A helical minibinder for a high-potential iron-sulfur protein

The target was a high-potential iron-sulfur protein from Pseudomonadota, a member of a family of small electron carriers.

Target sequence: MNNINRRNFFKISAGAVIGMTVGGVSLRAFAAEPVKLDDPLAAAMKYTHKSEKADQKCANCNLIQGEDGQEWRPCAIFPGKLVAAEGWCSAWVKKV

Starting binder sequence: SSEKEEIVRIISRKIEEIIREVEEEIRRISNEGEEAEKKRREGEEVIEELEEIKPRVERIILN

The predicted pose of the binder on its target:
Amino acid sequence: MNNINRRNFFKISAGAVIGMTVGGVSLRAFAAEPVKLDDPLAAAMKYTHKSEKADQKCANCNLIQGEDGQEWRPCAIFPGKLVAAEGWCSAWVKKV
Amino acid sequence: SSEKEEIVRIISRKIEEIIREVEEEIRRISNEGEEAEKKRREGEEVIEELEEIKPRVERIILN
């Protein structure tokens, strides 16, 4: 009984940590929302979640922030929002 | 470095071009009425956001 509860609790906690949890409160303040395609700024920047250019994506843009390999990352163009790593916008510039 | 300064120049030019495109879209709104005024205000707000983004992006690149 105790072993099953501890294993299930750890598994659930590990999943939550992997998913979103770093102290709870900080993650909610940190967990920005993906930029919406109908956002007027996003539309003006021609932002898309999936780049049509093979060699240009948010993941290799100079303005990308956050951790490499994450599917959704902060971007300097859209403060407080996340862009898709496979996305693109018209302000794209190569990473130096 | 001069490479970072070149990237700043490129991005500033791209943002300025987007601002001009939005300004042109506003000018093409020739109708009168609540919908047209709302769209003009929306475009003006986007321009304001882009003007604020320019120096922020420059600081990020140069750091």

The site on the target combined a helical patch (P40, L41, A44 and M45) with loops bearing K46, N62 to Q65, A76, I77, P79, S90 to K94, and V96. The 63-residue binder met it with two helices. Binder residues E3, I7, I11, K14, I18 and E21 made the first helix's contacts, and E42, V46, L50, I53, V57 and I61 made those of the second.

All structures, and all verdicts on whether binding rose, fell or held steady, came from computation rather than measurement. Each design was made from, and compared with, the best one so far, called the working design.

Design 1. K14L replaced a first-helix lysine that rested against target A91. The calculation strongly disfavored the change, and the starting sequence remained the working design. No reliable bound arrangement emerged, so it could only be inferred that the lysine's reach or polar tip mattered beside this target loop.

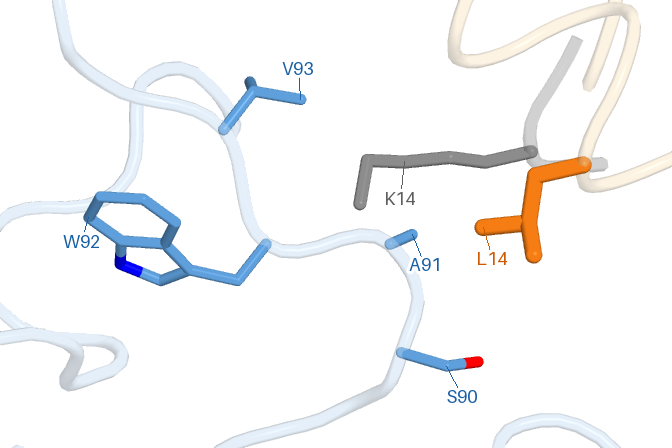
K14L beside target S90, A91, W92 and V93, with the old side chain in gray, the new in orange and target residues in blue. The close-ups each come from a single predicted structure, whose polar contacts are dashed; the text follows the consensus of the predictions, so the two can differ.

Design 2. S30E/I60R altered a loop serine with no lasting target contact and a second-helix isoleucine that grazed target Q65 and A76. The pair was far inferior by the score and was dropped. E30 made no steady contact, while R60 hydrogen-bonded to the backbone of target N62 and I64 and lay against L63. Binder I53 traded target L41 for P79, and binder I11 lost target L63. Disturbed hydrophobic packing may have outweighed the new bonds, but neither change could be blamed individually.

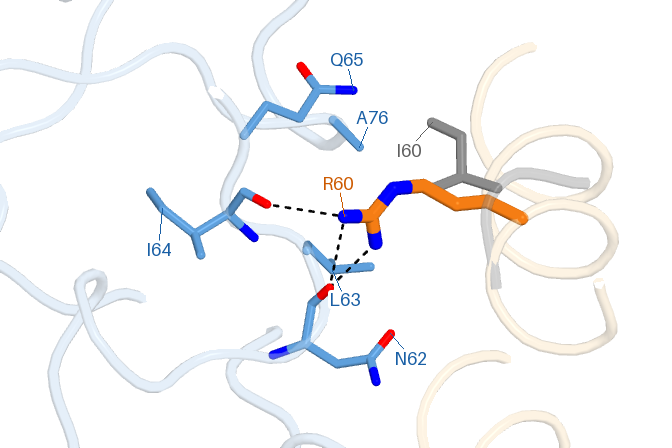
I60R with target N62 to Q65 and A76.

Design 3. R40K exchanged one basic residue for another at a second-helix position that did not engage the target. The calculation was essentially indifferent, and R40 stayed. The lysine found no steady partner either, which probably explained the tolerance.

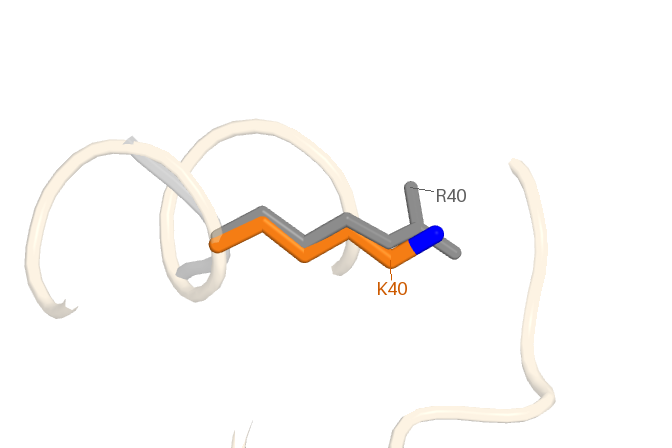
R40K, with no target residue near enough to be drawn.

Design 4. L50V shortened a second-helix side chain that leaned on target L41. Predicted binding was about the same, and the change was not adopted. The valine only brushed target L41 and M45, while binder I53 shifted its contact from L41 to M45. The patch apparently accommodated a smaller nonpolar residue through local repacking.

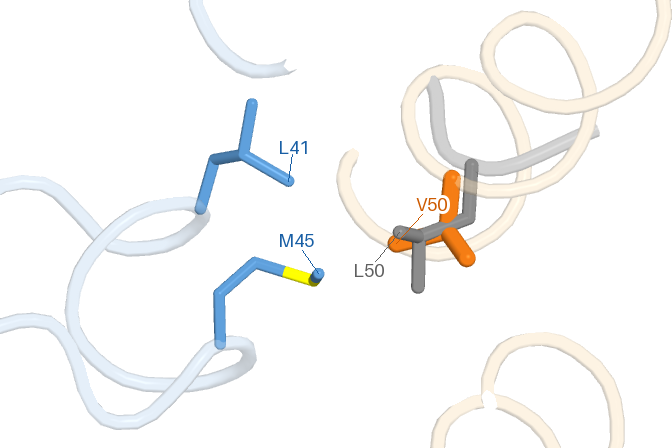
L50V with target L41 and M45.

Design 5. I7V/E42A trimmed a residue in each helix. Binder I7 had touched target N62, V93, K94 and V96, and binder E42 had touched target P40. The pair was favored by the calculation and entered the working design. V7 kept the isoleucine's partners except N62, and A42 had no steady contact. Binder K4 gained target V96, while binder I11 lost target L63. The smaller valine may have fitted better, or removing a carboxylate beside the nonpolar P40 may have helped; the two effects were not separated.

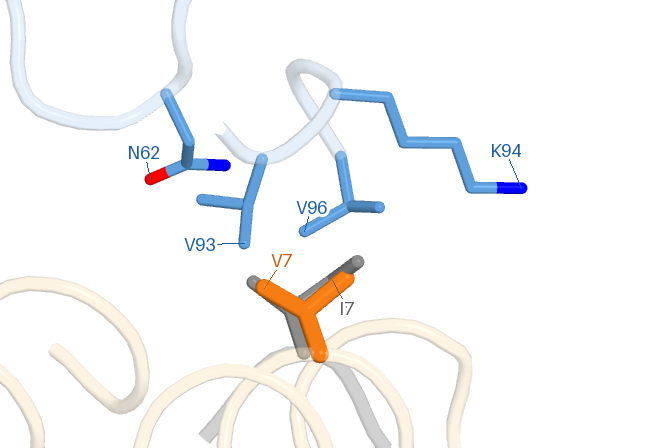
I7V with target N62, V93, K94 and V96.

Design 6. L50E put an acidic residue in place of the second-helix leucine lying on target L41. This was expected to hurt binding severely and was discarded. The model could not place the binder with confidence. Since valine had been tolerated, the likely difficulty was the cost of stripping water from a charge pressed against hydrophobic side chains.

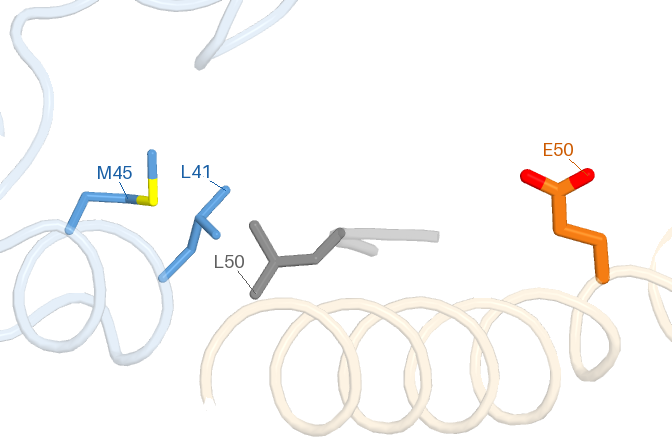
L50E overlaid on the earlier design's pose, with target L41 and M45.

Design 7. V7I/I53L restored isoleucine where binder V7 touched target V93, K94 and V96, and reshaped the second-helix residue that met target L41 and I77. By the score it was far inferior, and neither change was kept. I7 contacted V93 and V96, whereas L53 held only I77. Binder I11 regained target L63, but binder E3 lost target V96. Leucine branches farther from the backbone than isoleucine and may have fitted poorly, although the reversal at position 7 could also have contributed.

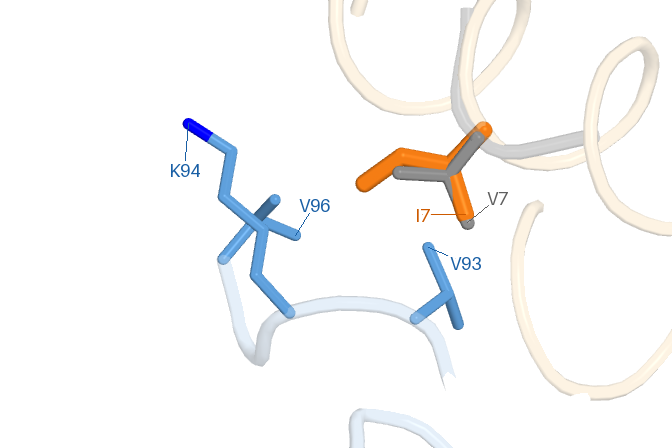
V7I with target V93, K94 and V96, the old binder overlaid on the new pose.

Design 8. I60R, now made alone, replaced the second-helix isoleucine that skimmed target Q65 and A76. The change was expected to help and joined the working design. R60 hydrogen-bonded to the backbone of target I64 and rested on Q65. Loops often expose backbone carbonyls, and a long hydrogen-bond donor probably suited this one. The setback in design 2 therefore seemed to stem from S30E or from the different sequence background.

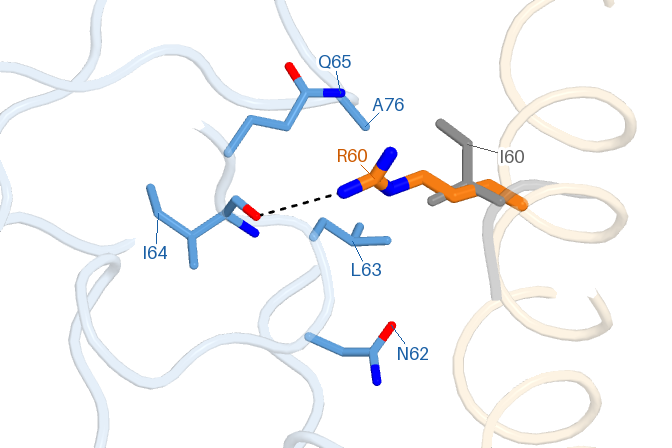
I60R beside target N62, L63, I64, Q65 and A76.

Design 9. I18N introduced an amide where a first-helix isoleucine covered target A44 and M45. It was heavily disfavored by the calculation, so I18 was retained. N18 still touched M45 and formed a hydrogen bond to target S90, but it lost A44; binder L50 also picked up M45. The new bond presumably did not repay the loss of nonpolar cover over the target helix.

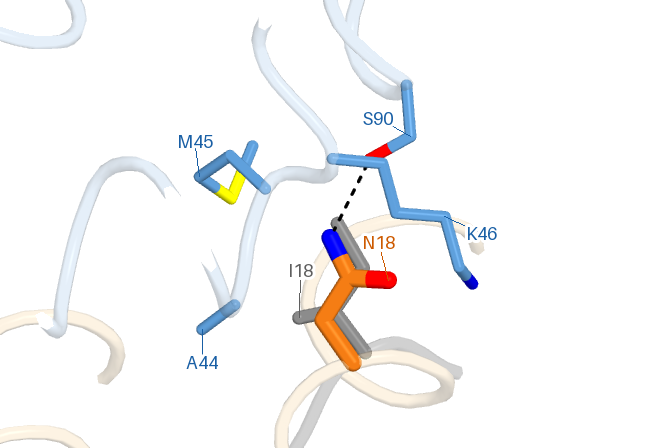
I18N with target A44, M45, K46 and S90.

Design 10. K14F placed an aromatic ring at the first-helix lysine, which in the working design touched target A91 and hydrogen-bonded to the backbone of W92. The result was far inferior by the score and was set aside. No dependable complex was predicted. Neither phenylalanine nor leucine has a side-chain hydrogen-bond donor, which suggested that this position needed one.

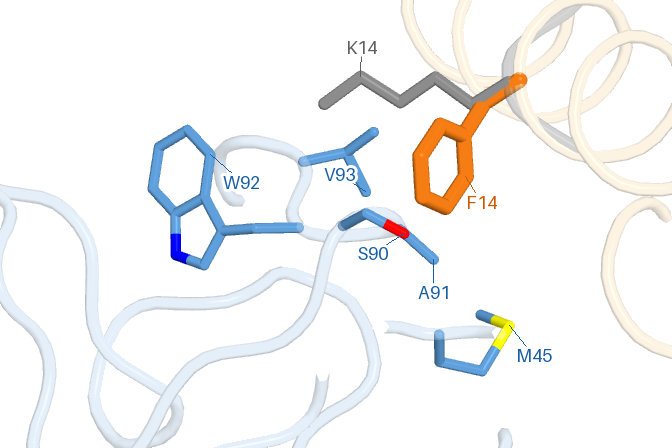
K14F overlaid on the earlier design's pose, with target M45 and S90 to V93.

Design 11. R60T substituted a short polar residue for the second-helix arginine that bonded to the backbone of target I64 and lay on Q65. The calculation disfavored it, and R60 stayed. T60 made only glancing contact with target A76. Binder R56 gained a hydrogen bond to the A76 backbone, and binder V7 lost target K94. Threonine was probably too short to take over the arginine's bond.

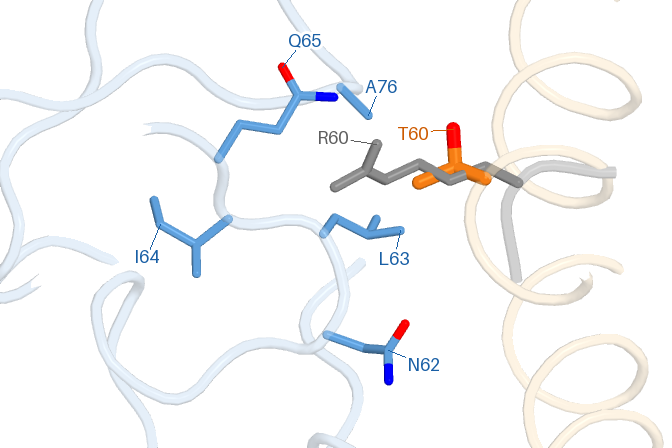
R60T with target N62 to Q65 and A76.

Design 12. I53E brought a charge to the second-helix position that sat against target L41. It was expected to hurt greatly and was not carried forward. The binder's placement became uncertain, leaving no contacts to interpret. As at position 50, a carboxylate was plausibly a poor partner for the target's leucine.

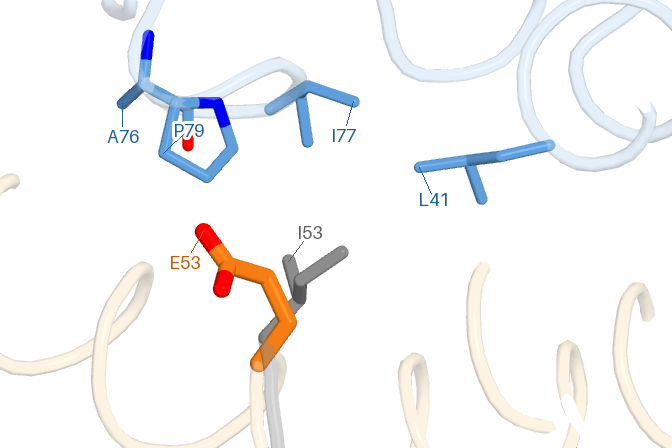
I53E overlaid on the earlier design's pose, with target L41, A76, I77 and P79.

Design 13. V46L lengthened a second-helix residue in contact with target P40 and L41. This design was inferior by the score, and valine was kept. L46 held those partners and reached target A44, but the binder shifted. Binder K14 and R56 gained hydrogen bonds to the backbone of target S90 and A76, respectively, and binder I15 met target M45. Meanwhile binder V7 lost target K94, and binder I11 and K14 lost target A91. The extra bulk seemed to have nudged the first helix out of its seat.

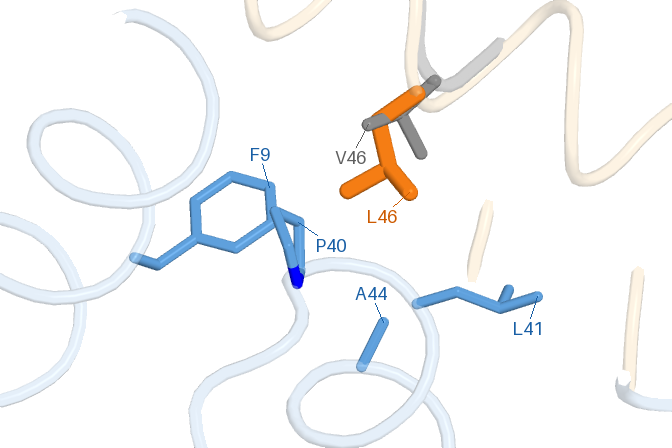
V46L with target F9, P40, L41 and A44, the old binder overlaid on the new pose.

Design 14. I53W installed a large aromatic side chain in place of the second-helix isoleucine touching target L41. The calculation disfavored it by a wide margin, leaving the working design unchanged. W53 lay against target A76 and I77 instead, and binder V57 and I61 both lost target L63. The ring probably propped the end of the helix away from the surface.

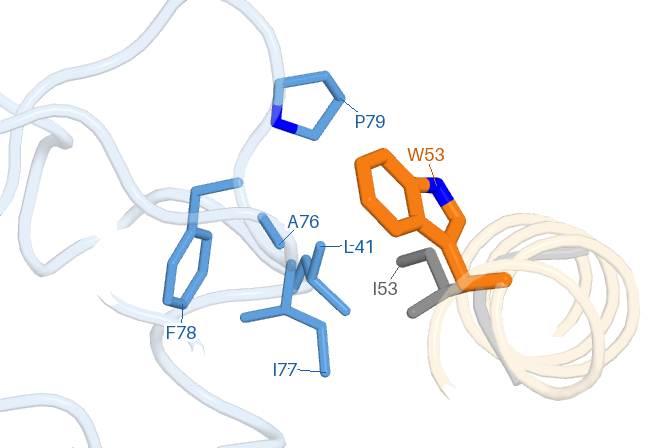
I53W with target L41 and A76 to P79.

Design 15. K4R/R60I changed the first-helix lysine resting on target V96 and the second-helix arginine engaging target I64 and Q65. The pair was neither favored nor disfavored and was not adopted. R4 still touched V96, while I60 only grazed target L63, Q65 and A76. Given design 8, losing R60 might have been costly. R4 may have compensated, but the contacts did not show how.

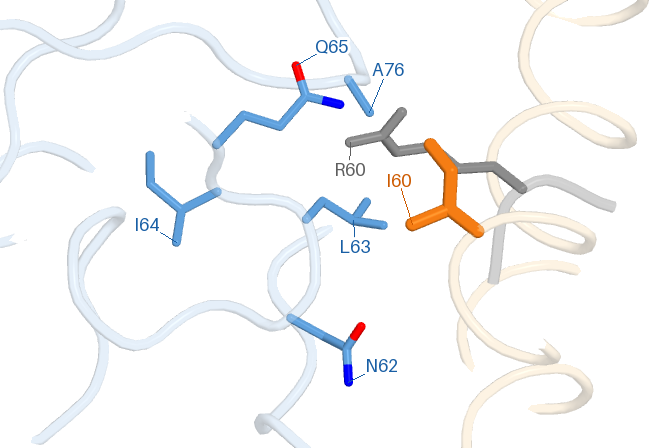
R60I with target N62 to Q65 and A76.

Design 16. V46E set glutamate where the second-helix valine met target P40 and L41. The change was expected to hurt badly and was rejected. No trustworthy binding arrangement was found. Leucine had already suggested limited room here, and glutamate likely added the penalty of a charge against a nonpolar surface.

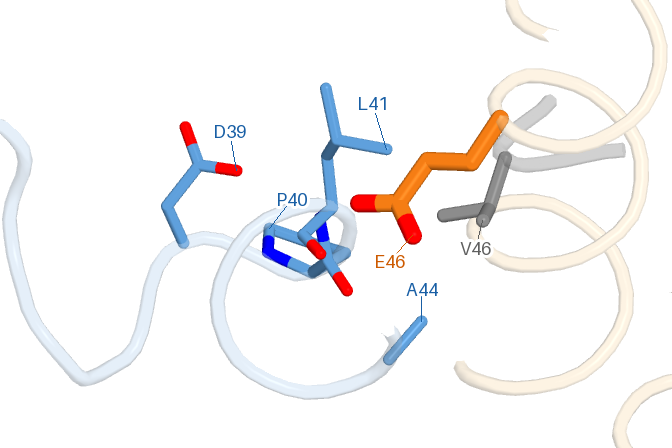
V46E overlaid on the earlier design's pose, with target D39, P40, L41 and A44.

Design 17. V7F enlarged the first-helix residue nestled among target V93, K94 and V96. It proved far inferior by the score, so V7 remained. The model settled on no convincing complex. A rigid ring was probably too large for a space that had accepted valine and isoleucine.

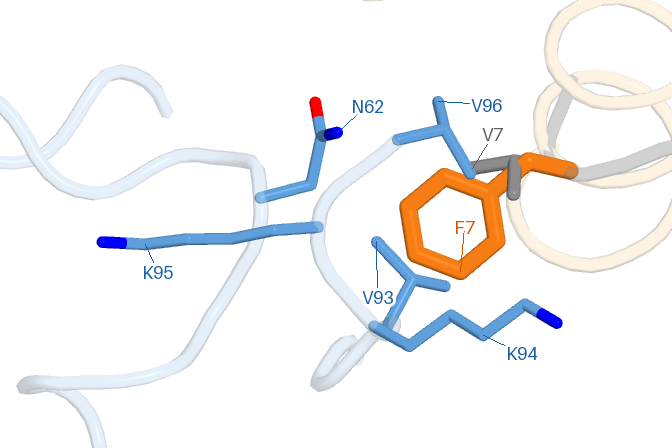
V7F overlaid on the earlier design's pose, with target N62 and V93 to V96.

Design 18. I18T placed a smaller, hydroxyl-bearing residue at the first-helix position over target A44 and M45. The calculation favored it, and it became part of the working design. T18 preserved both contacts, and binder K14 gained a hydrogen bond to the backbone of target S90. Unlike asparagine, threonine shares isoleucine's beta branch and carries a methyl group, which may have maintained the packing while letting the helix settle closer.

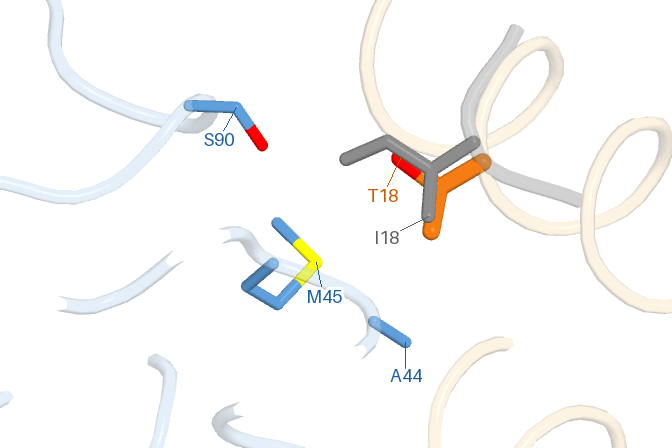
I18T with target A44, M45 and S90.

Design 18 was the best overall. It carried I7V/I18T/E42A/I60R, was far superior to the starting binder by the score, and had a confidently predicted interface.

Final binder sequence: SSEKEEVVRIISRKIEETIREVEEEIRRISNEGEEAEKKRRAGEEVIEELEEIKPRVERRILN

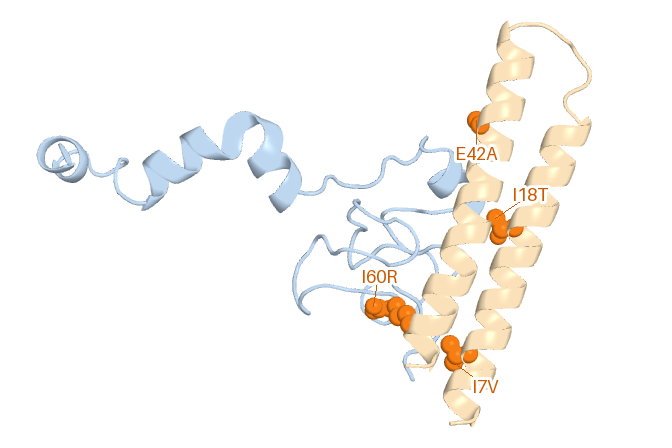
The final complex, with the target in pale blue, the binder in pale orange and the side chains changed by I7V/I18T/E42A/I60R as orange spheres.

Against this target, the predictions favored a center of compact aliphatic side chains. On the binder's first helix, V7, I10 and I11 gathered around target V93, with I11 also reaching L63 and A91. On the second, V46 and L50 covered the patch formed by target P40, L41 and M45, I53 met target I77, and V57 and I61 rested on target L63. Binder position 46 did best with valine, position 50 accepted leucine or valine, and nothing tried at 53 matched isoleucine. Position 18 favored a beta-branched residue over target A44 and M45, threonine more than isoleucine.

Around that center, the favored design used long polar side chains. Binder K14 bonded to the backbone of target S90 and W92, R60 bonded to the backbone of target I64, and E21, which was never varied, formed a salt bridge with target K46. The lysine appeared harder to replace than the arginine.

The predictions argued against glutamate at binder positions 46, 50 and 53, added bulk at 7, 46 and 53, hydrophobic replacements at 14, asparagine at 18 and threonine at 60. They favored new hydrogen bonds only when the existing nonpolar packing was preserved.